# Swapping antibody side chains against a helix-turn-helix regulator

The target, a helix-turn-helix transcriptional regulator from Enterobacterales: MAANEYENYESLTKFFPELTVLQATQVCMLVFGHITIKDLAEYRGVSEDTVKEAMSSVQKKLGVNSMKMLRPFVTSRVLLKLSLTVPDAKPHT

The starting antibody Fv: VH: EVQLVESGGGLIQPGGSLRLSCAASGLTVSNYWMHWVRQAPGKGLEWVSVLNSAGQTGYADSVKGRFTISRNNSKNTLYLQMNSLRAEDTAIYYCARDRLGGFDSWGQGTLVTVSS VL: DIQMTQSPSSVSASVGDRVTITCRASQGIDDELAWYQQKPGKAPQLLIYAASNLQSGVPPRFSGSGSGTDFTLTITSLQPEDFASYYCQQDETVLIYTFGGGTKVEIK

Predicted structure:
């Protein structure tokens, strides 16, 4: 993986005030990076169980009942927050 | 290259106020979780406060209600407003950037001495 | 509140020794633990984040292990520049951070 892989997703962590920086970065990598738990575990150099435990903690903090529901929740959160930050078009003067 | 430079420390009497500044270069303060950490002479590190990229704040119980973390984005500068200072607030104060749960960039610190 | 108990508080060691420092959290923190080194008169420097990930530029003689409540920092062959204080730090509670009490590694 590229040396700055975390930096690509770290900017999205602001949308997840419930999560730690590490938790938010990992879930965004899984959802938007289209990588598996196995891939993330290999990238980090840890066991798959370590990543699964982290994602279980993410589910609890977000109030999401399953890994299956985590993807649409995370996607919707980011899209909704981005839509609220896009400014209306300025009147041209 | 990331640099964090603290300033505003000095000698103050108990009950007084100081504002610390942390001027950043090589990073945009508003994009990161930023922290203040202090260290009393001869003692260990004590976390003081955080300001995250979403504008939320956290404080150690020992400073809650007396200290306020803030930033000025146009100056790319983090602040710690310290009110009602006590002798136990005497410490070197560091600012730091949080990345992935680790504080990977630190300033050199500014000394605050609270003494009558 | 999550309390971090770091041990030992100090250790005397010789160059080439293996040094082991431990941190124990009062409740589970997954892998949300970092390790720092601080030399006298200097700011702390990050060694390890996420319990076991080496920070860029940190020598491979440093390693971190553990998850949940019990964590270990190991220096496999102590060098002269490693005589310093070491701190663990947790961030599992959002917007609240806690350092361990520190471990001073001294020359024997």

The site combines helical residues, including Tyr6, Glu10, Lys14, Val21, Leu22, Thr25 and Arg44, with a loop running from Phe16 to Thr20. Antibody residues are marked VH or VL, and unmarked residues are the target's. Numbering is sequential along each chain, without an antibody numbering scheme.

Every structure and binding effect here is computed, and none is measured. Each round is compared with the working design, the best so far.

## Round 1: VL Glu92Thr/Val94Thr

Q: What do two threonines do in CDR-L3?

A: Predicted affinity is essentially unchanged, so the starting design stays. VL Thr92 loses the salt bridge to Lys61 but keeps a backbone hydrogen bond. VL Thr94 trades packing against Glu18 and Leu19 for a hydrogen bond to Glu18's backbone.

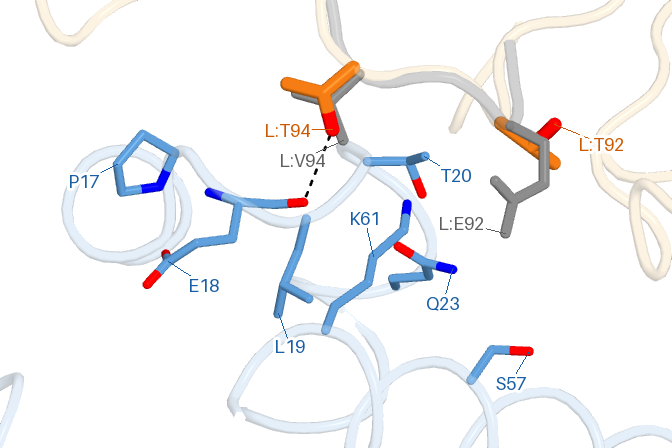
VL Glu92Thr/Val94Thr near Glu18, Leu19 and Lys61, with old side chains gray, new ones orange and target residues blue. In every panel, a dashed line is a polar contact in that particular model; a bond that most other predictions lack is treated as absent in the text.

## Round 2: VH Asp98Phe/VL Tyr49Phe/VL Asn53Glu

Q: How do two phenylalanines and a CDR-L2 acid fare?

A: Predicted affinity decreases sharply, and the antibody cannot be placed reliably. Glutamate lacks the amide donor of VL Asn53, which hydrogen-bonds to Arg44, including its backbone. The other two positions only graze the target, and any swap could be responsible.

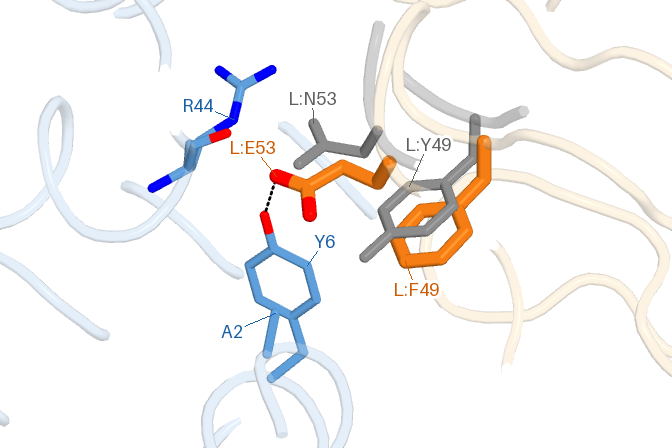
VL Asn53Glu/Tyr49Phe near Tyr6 and Arg44.

## Round 3: VH Tyr32Phe/VL Asp30Ser/VL Tyr49Ala

Q: What follows from trimming two CDR1 residues and a framework tyrosine?

A: The predicted effect is strongly negative, with no dependable binding arrangement. VL Asp30 hydrogen-bonds to Ser57 but sits near the like-charged Glu53, and both tyrosines make marginal contact. These contacts do not explain so large a loss.

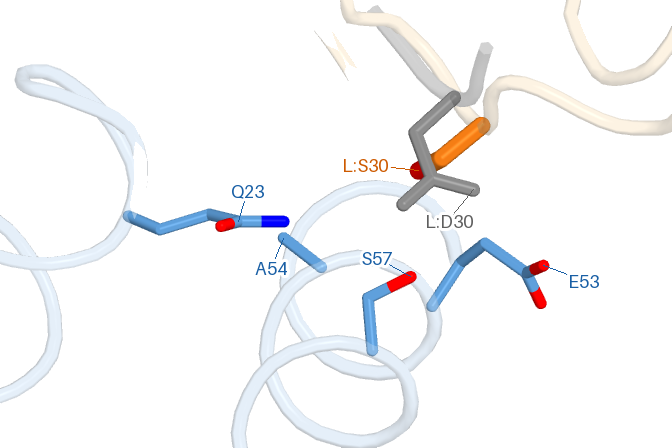
VL Asp30Ser near Glu53 and Ser57.

## Round 4: VH Leu100Thr/VH Gly101Asp/VL Ala50Phe

Q: What happens with a more polar CDR-H3 and a bulkier CDR-L2?

A: The trio is predicted to destabilize the complex greatly, leaving its geometry uncertain. VH Leu100 packs against Tyr6 and Thr25, VL Ala50 against Leu22, and VH Gly101 skims Val21. Polarity or crowding may disturb this largely nonpolar patch.

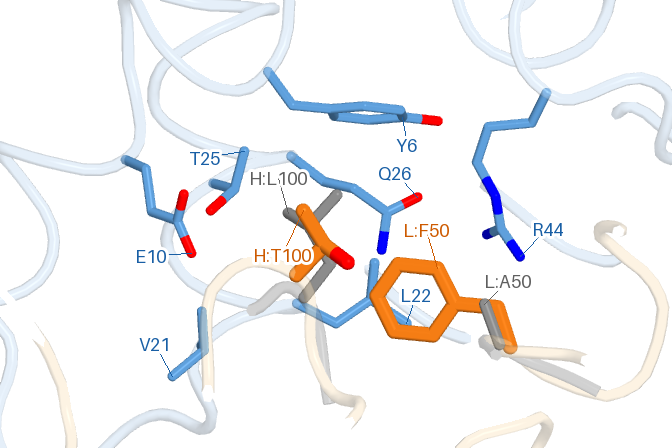
VH Leu100Thr/VL Ala50Phe overlaid on the earlier pose, near Tyr6, Leu22 and Thr25.

## Round 5: VH Asp98Leu/VL Asp91Thr/VL Glu92Thr

Q: What comes of removing three acids from the CDR3 loops?

A: Predicted affinity increases, and this becomes the working design. VH Leu98 packs against Val21, where aspartate only brushed Val21 and Glu10. VL Thr91 still grazes Thr20, while VL Thr92 gives up the Lys61 salt bridge. Some packing on Pro17 and Glu18 is also lost. Leucine plausibly suits its nonpolar neighbor, though no swap is isolated.

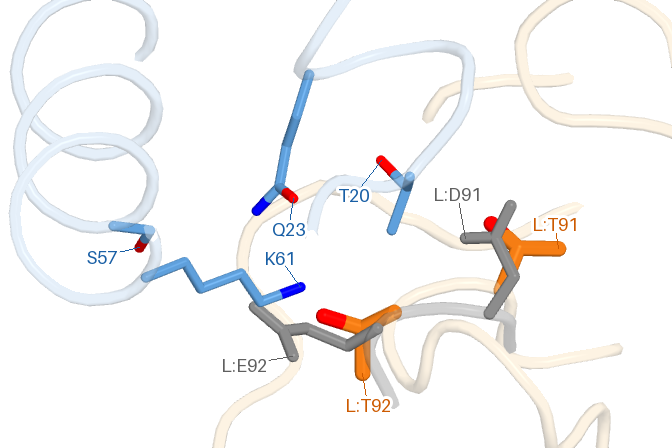
VL Asp91Thr/Glu92Thr near Thr20 and Lys61.

## Round 6: VH Arg99Gln/VL Tyr49His/VL Val94Phe

Q: How does a neutral CDR-H3 residue combine with two new rings?

A: The predicted effect is heavily negative, and no trustworthy pose emerges. Glutamine cannot reproduce the salt bridges from VH Arg99 to Glu7 and Glu10. The VL swaps, beside Tyr6 and Leu19, may also contribute.

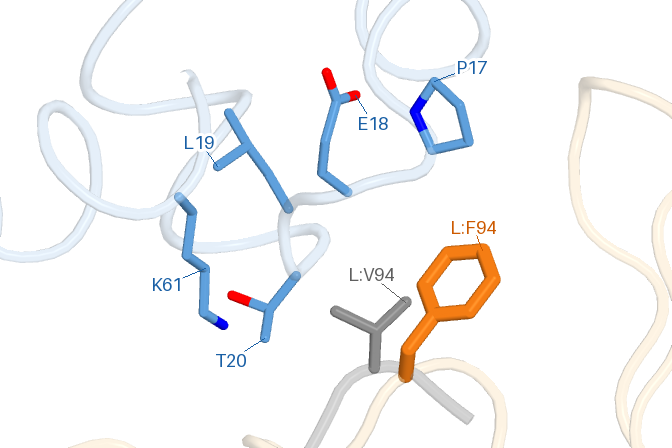
VL Val94Phe near Leu19 and Thr20.

## Round 7: VH Leu100Phe/VL Asp31Glu

Q: What do larger side chains in CDR-H3 and CDR-L1 change?

A: Predicted affinity holds steady, and neither swap is kept. VH Phe100 adds Leu22 and Gln26 to leucine's packing partners. VL Glu31 preserves the Arg44 salt bridge and packs on Leu22 instead of Thr50. Broader contact brings no evident benefit.

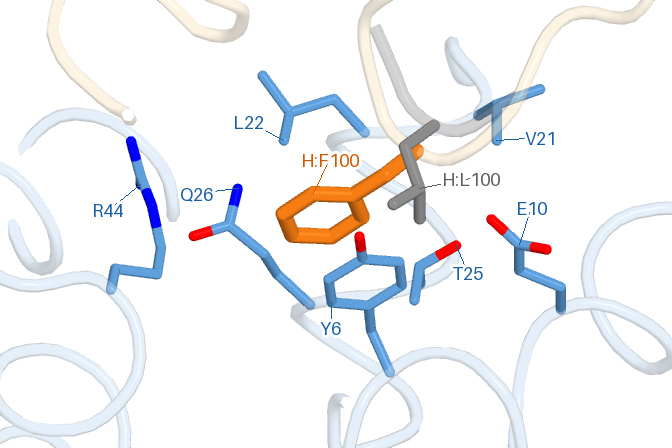
VH Leu100Phe near Tyr6, Leu22, Thr25 and Gln26.

## Round 8: VH Ser53Asp/VL Thr91Gln/VL Thr92Glu

Q: What do two acids and a glutamine bring to CDR-H2 and CDR-L3?

A: These swaps are predicted to destabilize the complex. Yet VH Asp53 packs against Lys14, which serine only skimmed, VL Glu92 restores the Lys61 salt bridge, and VL Gln91 still grazes Thr20. The contacts leave the decline unexplained.

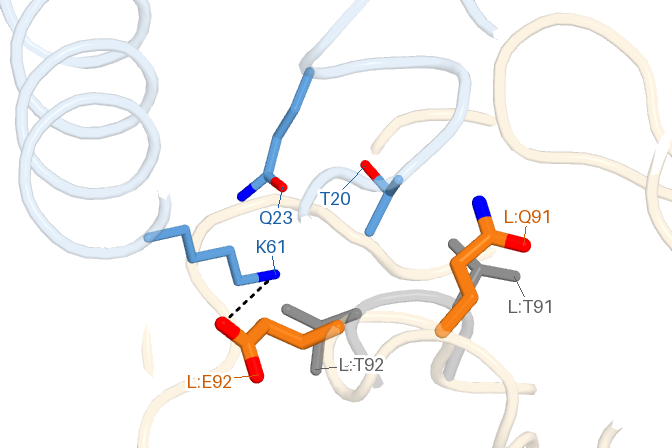
VL Thr91Gln/Thr92Glu near Thr20 and Lys61.

## Round 9: VL Asp31Glu/Thr91Lys

Q: How does a longer CDR-L1 acid pair with a CDR-L3 lysine?

A: Predicted affinity decreases steeply, with no reliable placement. VL Glu31 kept its Arg44 salt bridge in round 7, so suspicion falls on VL Lys91, whose length and charge may fit poorly near Thr20.

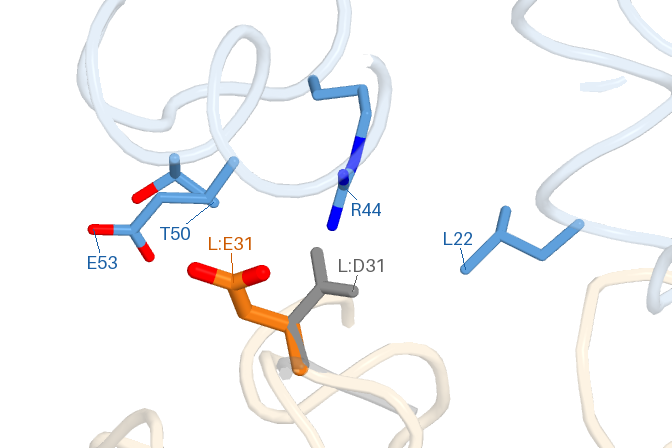
VL Asp31Glu overlaid on the earlier pose, near Arg44 and Thr50.

## Round 10: VL Asp30Gly/Thr93Asp/Val94Thr

Q: What if CDR-L1 loses an acid while CDR-L3 becomes more polar?

A: The predicted effect is positive, and all three swaps carry forward. VL Thr94 extends valine's Leu19 packing to Thr20. VL Gly30 loses the Ser57 hydrogen bond, and VL Asp93, like its predecessor, makes no lasting contact. Elsewhere, VH Ser53 and VH Gln56 gain packing on Lys14 and Pro17. The benefit may be partly indirect, since VL Thr94 brought no net gain in round 1.

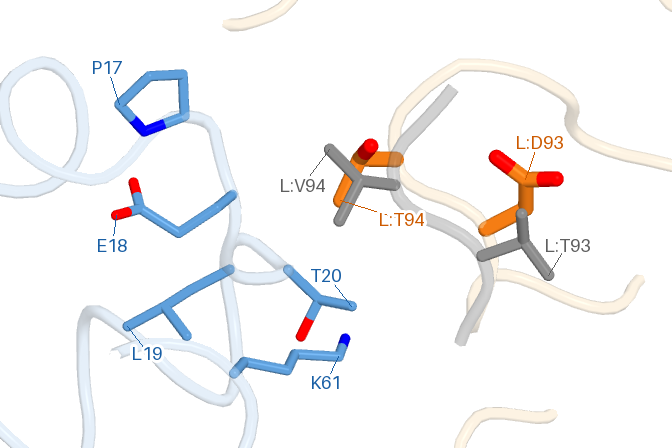
VL Thr93Asp/Val94Thr near Leu19 and Thr20.

## Round 11: VH Ser53Pro/Leu100Val

Q: What do a CDR-H2 proline and a smaller CDR-H3 residue do?

A: The pair is predicted to stabilize the complex and joins the working design. VH Pro53 keeps the Lys14 packing and may stiffen its loop. VH Val100 adds Leu22 to its Tyr6 and Thr25 packing but loses backbone hydrogen bonds to Glu10 and Leu22. VH Asn31 now hydrogen-bonds to Lys14, and VH Trp33 gains packing on Thr13 and Lys14. These gains may outweigh the losses, which include one Pro17 contact and one Arg44 hydrogen bond.

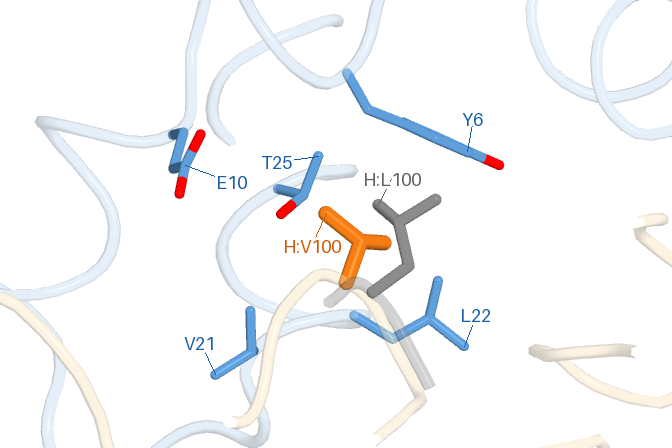
VH Leu100Val near Tyr6, Leu22 and Thr25.

## Round 12: VH Val100Leu/VL Asn53Ser/VL Thr92Glu

Q: How do two reversions combine with a CDR-L2 serine?

A: The predicted effect is neutral, so the working design stands. VH Leu100 regains its backbone hydrogen bonds, and VL Glu92 its Lys61 salt bridge. However, VL Ser53 lets go of Arg44, and contacts with Tyr6, Lys14 and Pro17 disappear elsewhere. Gains and losses seem to cancel.

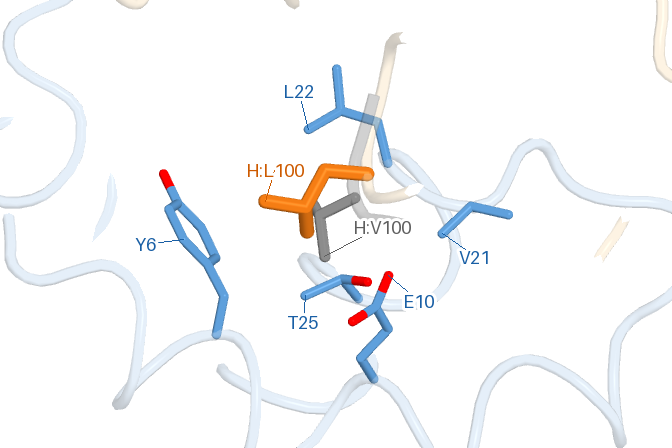
VH Val100Leu near Tyr6, Glu10 and Leu22.

## Round 13: VH Tyr32Asn/VL Glu32Leu/VL Thr94Leu

Q: What follows from two VL leucines and a CDR-H1 asparagine?

A: Predicted affinity decreases drastically, and the pose becomes uncertain. Leucine cannot make the side-chain hydrogen bond that VL Glu32 offers Thr20, and VL Leu94 may crowd Leu19. VH Tyr32 only skims Glu10, but its swap could matter too.

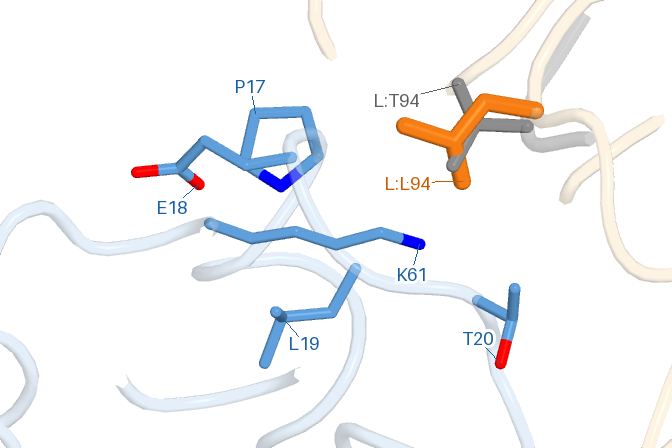
VL Thr94Leu overlaid on the earlier pose, near Leu19 and Thr20.

## Round 14: VH Gly101Glu/VL Thr94Met

Q: What does lengthening one residue in each CDR3 do?

A: It is predicted to destabilize the complex severely, with no credible docking. VH Gly101 lies beside Leu22, and VL Thr94 rests on Leu19 and Thr20. Either spot may lack room for a long side chain.

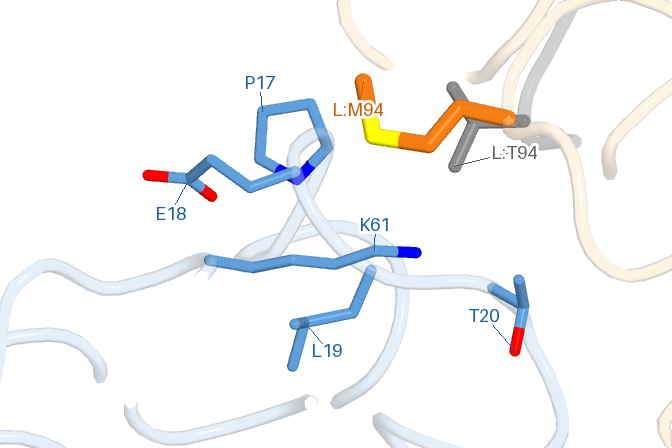
VL Thr94Met near Leu19 and Thr20.

## Round 15: VH Val100Leu/VL Glu32Gln/VL Asn53Ser

Q: How does a CDR-L1 amide fare alongside leucine and serine?

A: The predicted effect is negative. VL Gln32 retains glutamate's contacts and VL Ser53 hydrogen-bonds to Arg44, but the antibody shifts. VH Leu100 exchanges Tyr6 for Tyr43, and VH Asn31 and VH Trp33 lose Lys14. Round 12 tolerated the other two swaps, which implicates VL Gln32, although that variant also carried VL Glu92.

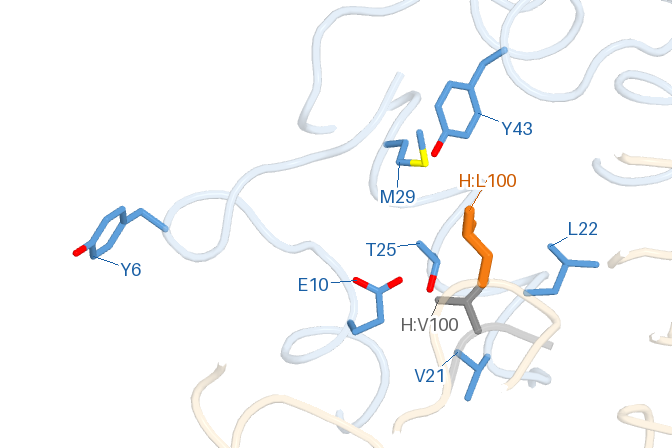
VH Val100Leu near Tyr6, Leu22 and Tyr43.

## Round 16: VH Arg99His/VL Glu32Tyr/VL Thr91Tyr

Q: What do three aromatic rings do across the CDRs?

A: Predicted affinity decreases greatly, and no arrangement is convincing. Histidine, short and mostly neutral, is unlikely to replace VH Arg99's salt bridges to Glu7 and Glu10. Both tyrosines may also crowd Thr20.

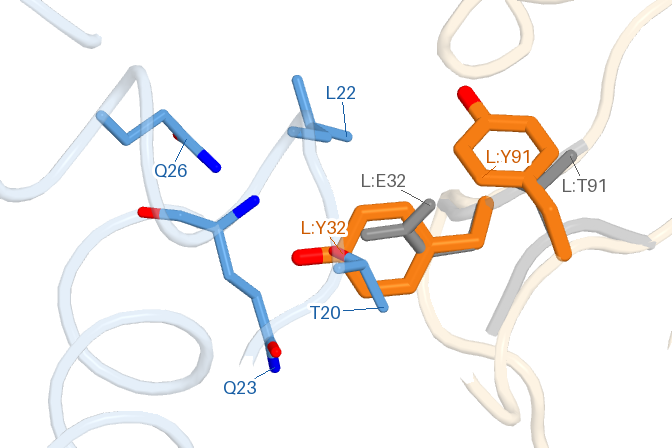
VL Glu32Tyr/Thr91Tyr overlaid on the earlier pose, near Thr20 and Leu22.

## Round 17: VH Leu98Ile/VH Val100His/VL Glu32Asp

Q: How do two conservative swaps fare with a CDR-H3 histidine?

A: The predicted effect is strongly negative, leaving the binding mode unresolved. VL Asp32 may fall short of Thr20, VH His100 brings polarity to the Leu22 patch, and VH Ile98 branches differently beside Val21. Their effects cannot be separated.

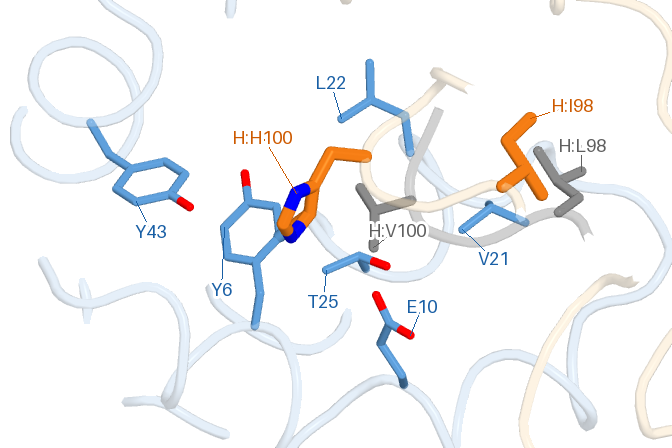
VH Leu98Ile/Val100His near Val21, Leu22 and Thr25.

## Round 18: VH Ala54Ser/VL Glu32Lys/VL Ser52Ile

Q: What comes of a CDR-L1 charge reversal with a swap in each CDR2?

A: The set is predicted to destabilize the complex badly, with no reliable pose. Lysine cannot accept a hydrogen bond from Thr20 as VL Glu32 can. VH Ser54 also adds polarity beside Pro17, and VL Ile52 adds bulk near Arg44 and Val46.

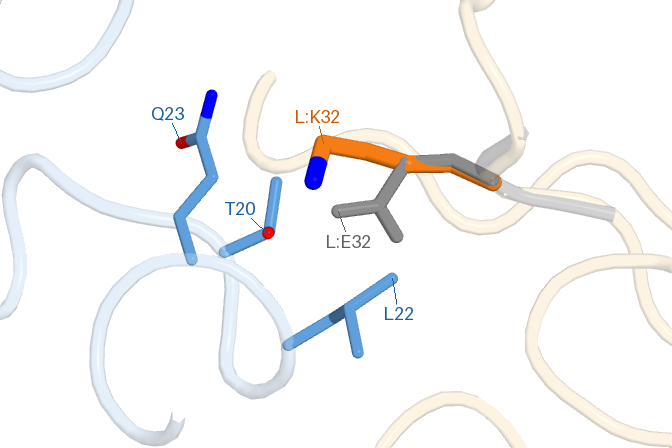
VL Glu32Lys overlaid on the earlier pose, near Thr20 and Leu22.

## The resulting design

The best design comes from round 11 and carries VH Ser53Pro/Asp98Leu/Leu100Val and VL Asp30Gly/Asp91Thr/Glu92Thr/Thr93Asp/Val94Thr. Its predicted affinity is far above the start's, with moderate confidence in the modelled interface.

Its sequence: VH: EVQLVESGGGLIQPGGSLRLSCAASGLTVSNYWMHWVRQAPGKGLEWVSVLNPAGQTGYADSVKGRFTISRNNSKNTLYLQMNSLRAEDTAIYYCARLRVGGFDSWGQGTLVTVSS VL: DIQMTQSPSSVSASVGDRVTITCRASQGIGDELAWYQQKPGKAPQLLIYAASNLQSGVPPRFSGSGSGTDFTLTITSLQPEDFASYYCQQTTDTLIYTFGGGTKVEIK

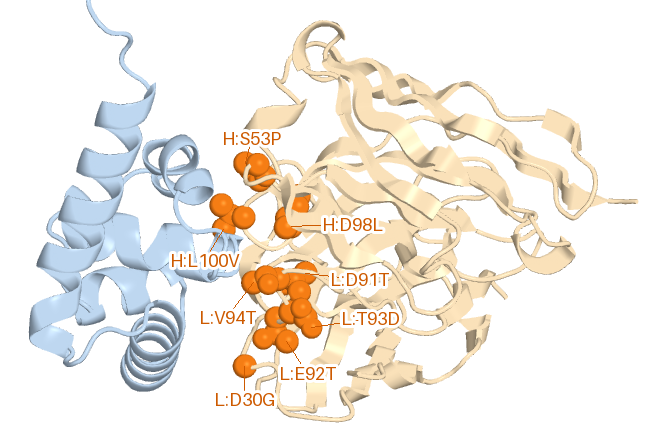
The final complex, with the target pale blue, the antibody pale orange and changed side chains as orange spheres.

## What this target wants

The predictions favor nonpolar cover for Tyr6, Val21, Leu22 and Thr25, supplied by VH Leu98, VH Val100, VL Tyr49 and VL Ala50. Leucine and phenylalanine also appear tolerable at VH 100. VH Trp33, Pro53 and Ala54 pack across Thr13, Lys14 and Pro17, while compact VL Thr94 meets Leu19 and Thr20.

Polar partners complete the modelled interface: VH Arg99 for Glu7 and Glu10, VH Asn31 for Lys14, VL Glu32 for Thr20, and VL Asp31 and Asn53 for Arg44. A salt bridge to Lys61 appears dispensable.

The predictions disfavor replacing VH Arg99, VL Glu32 or VL Tyr49, putting an acid at VH 101, and placing long or bulky residues at VL 91 or VL 94. Each warning is an inference, because every such swap comes with others.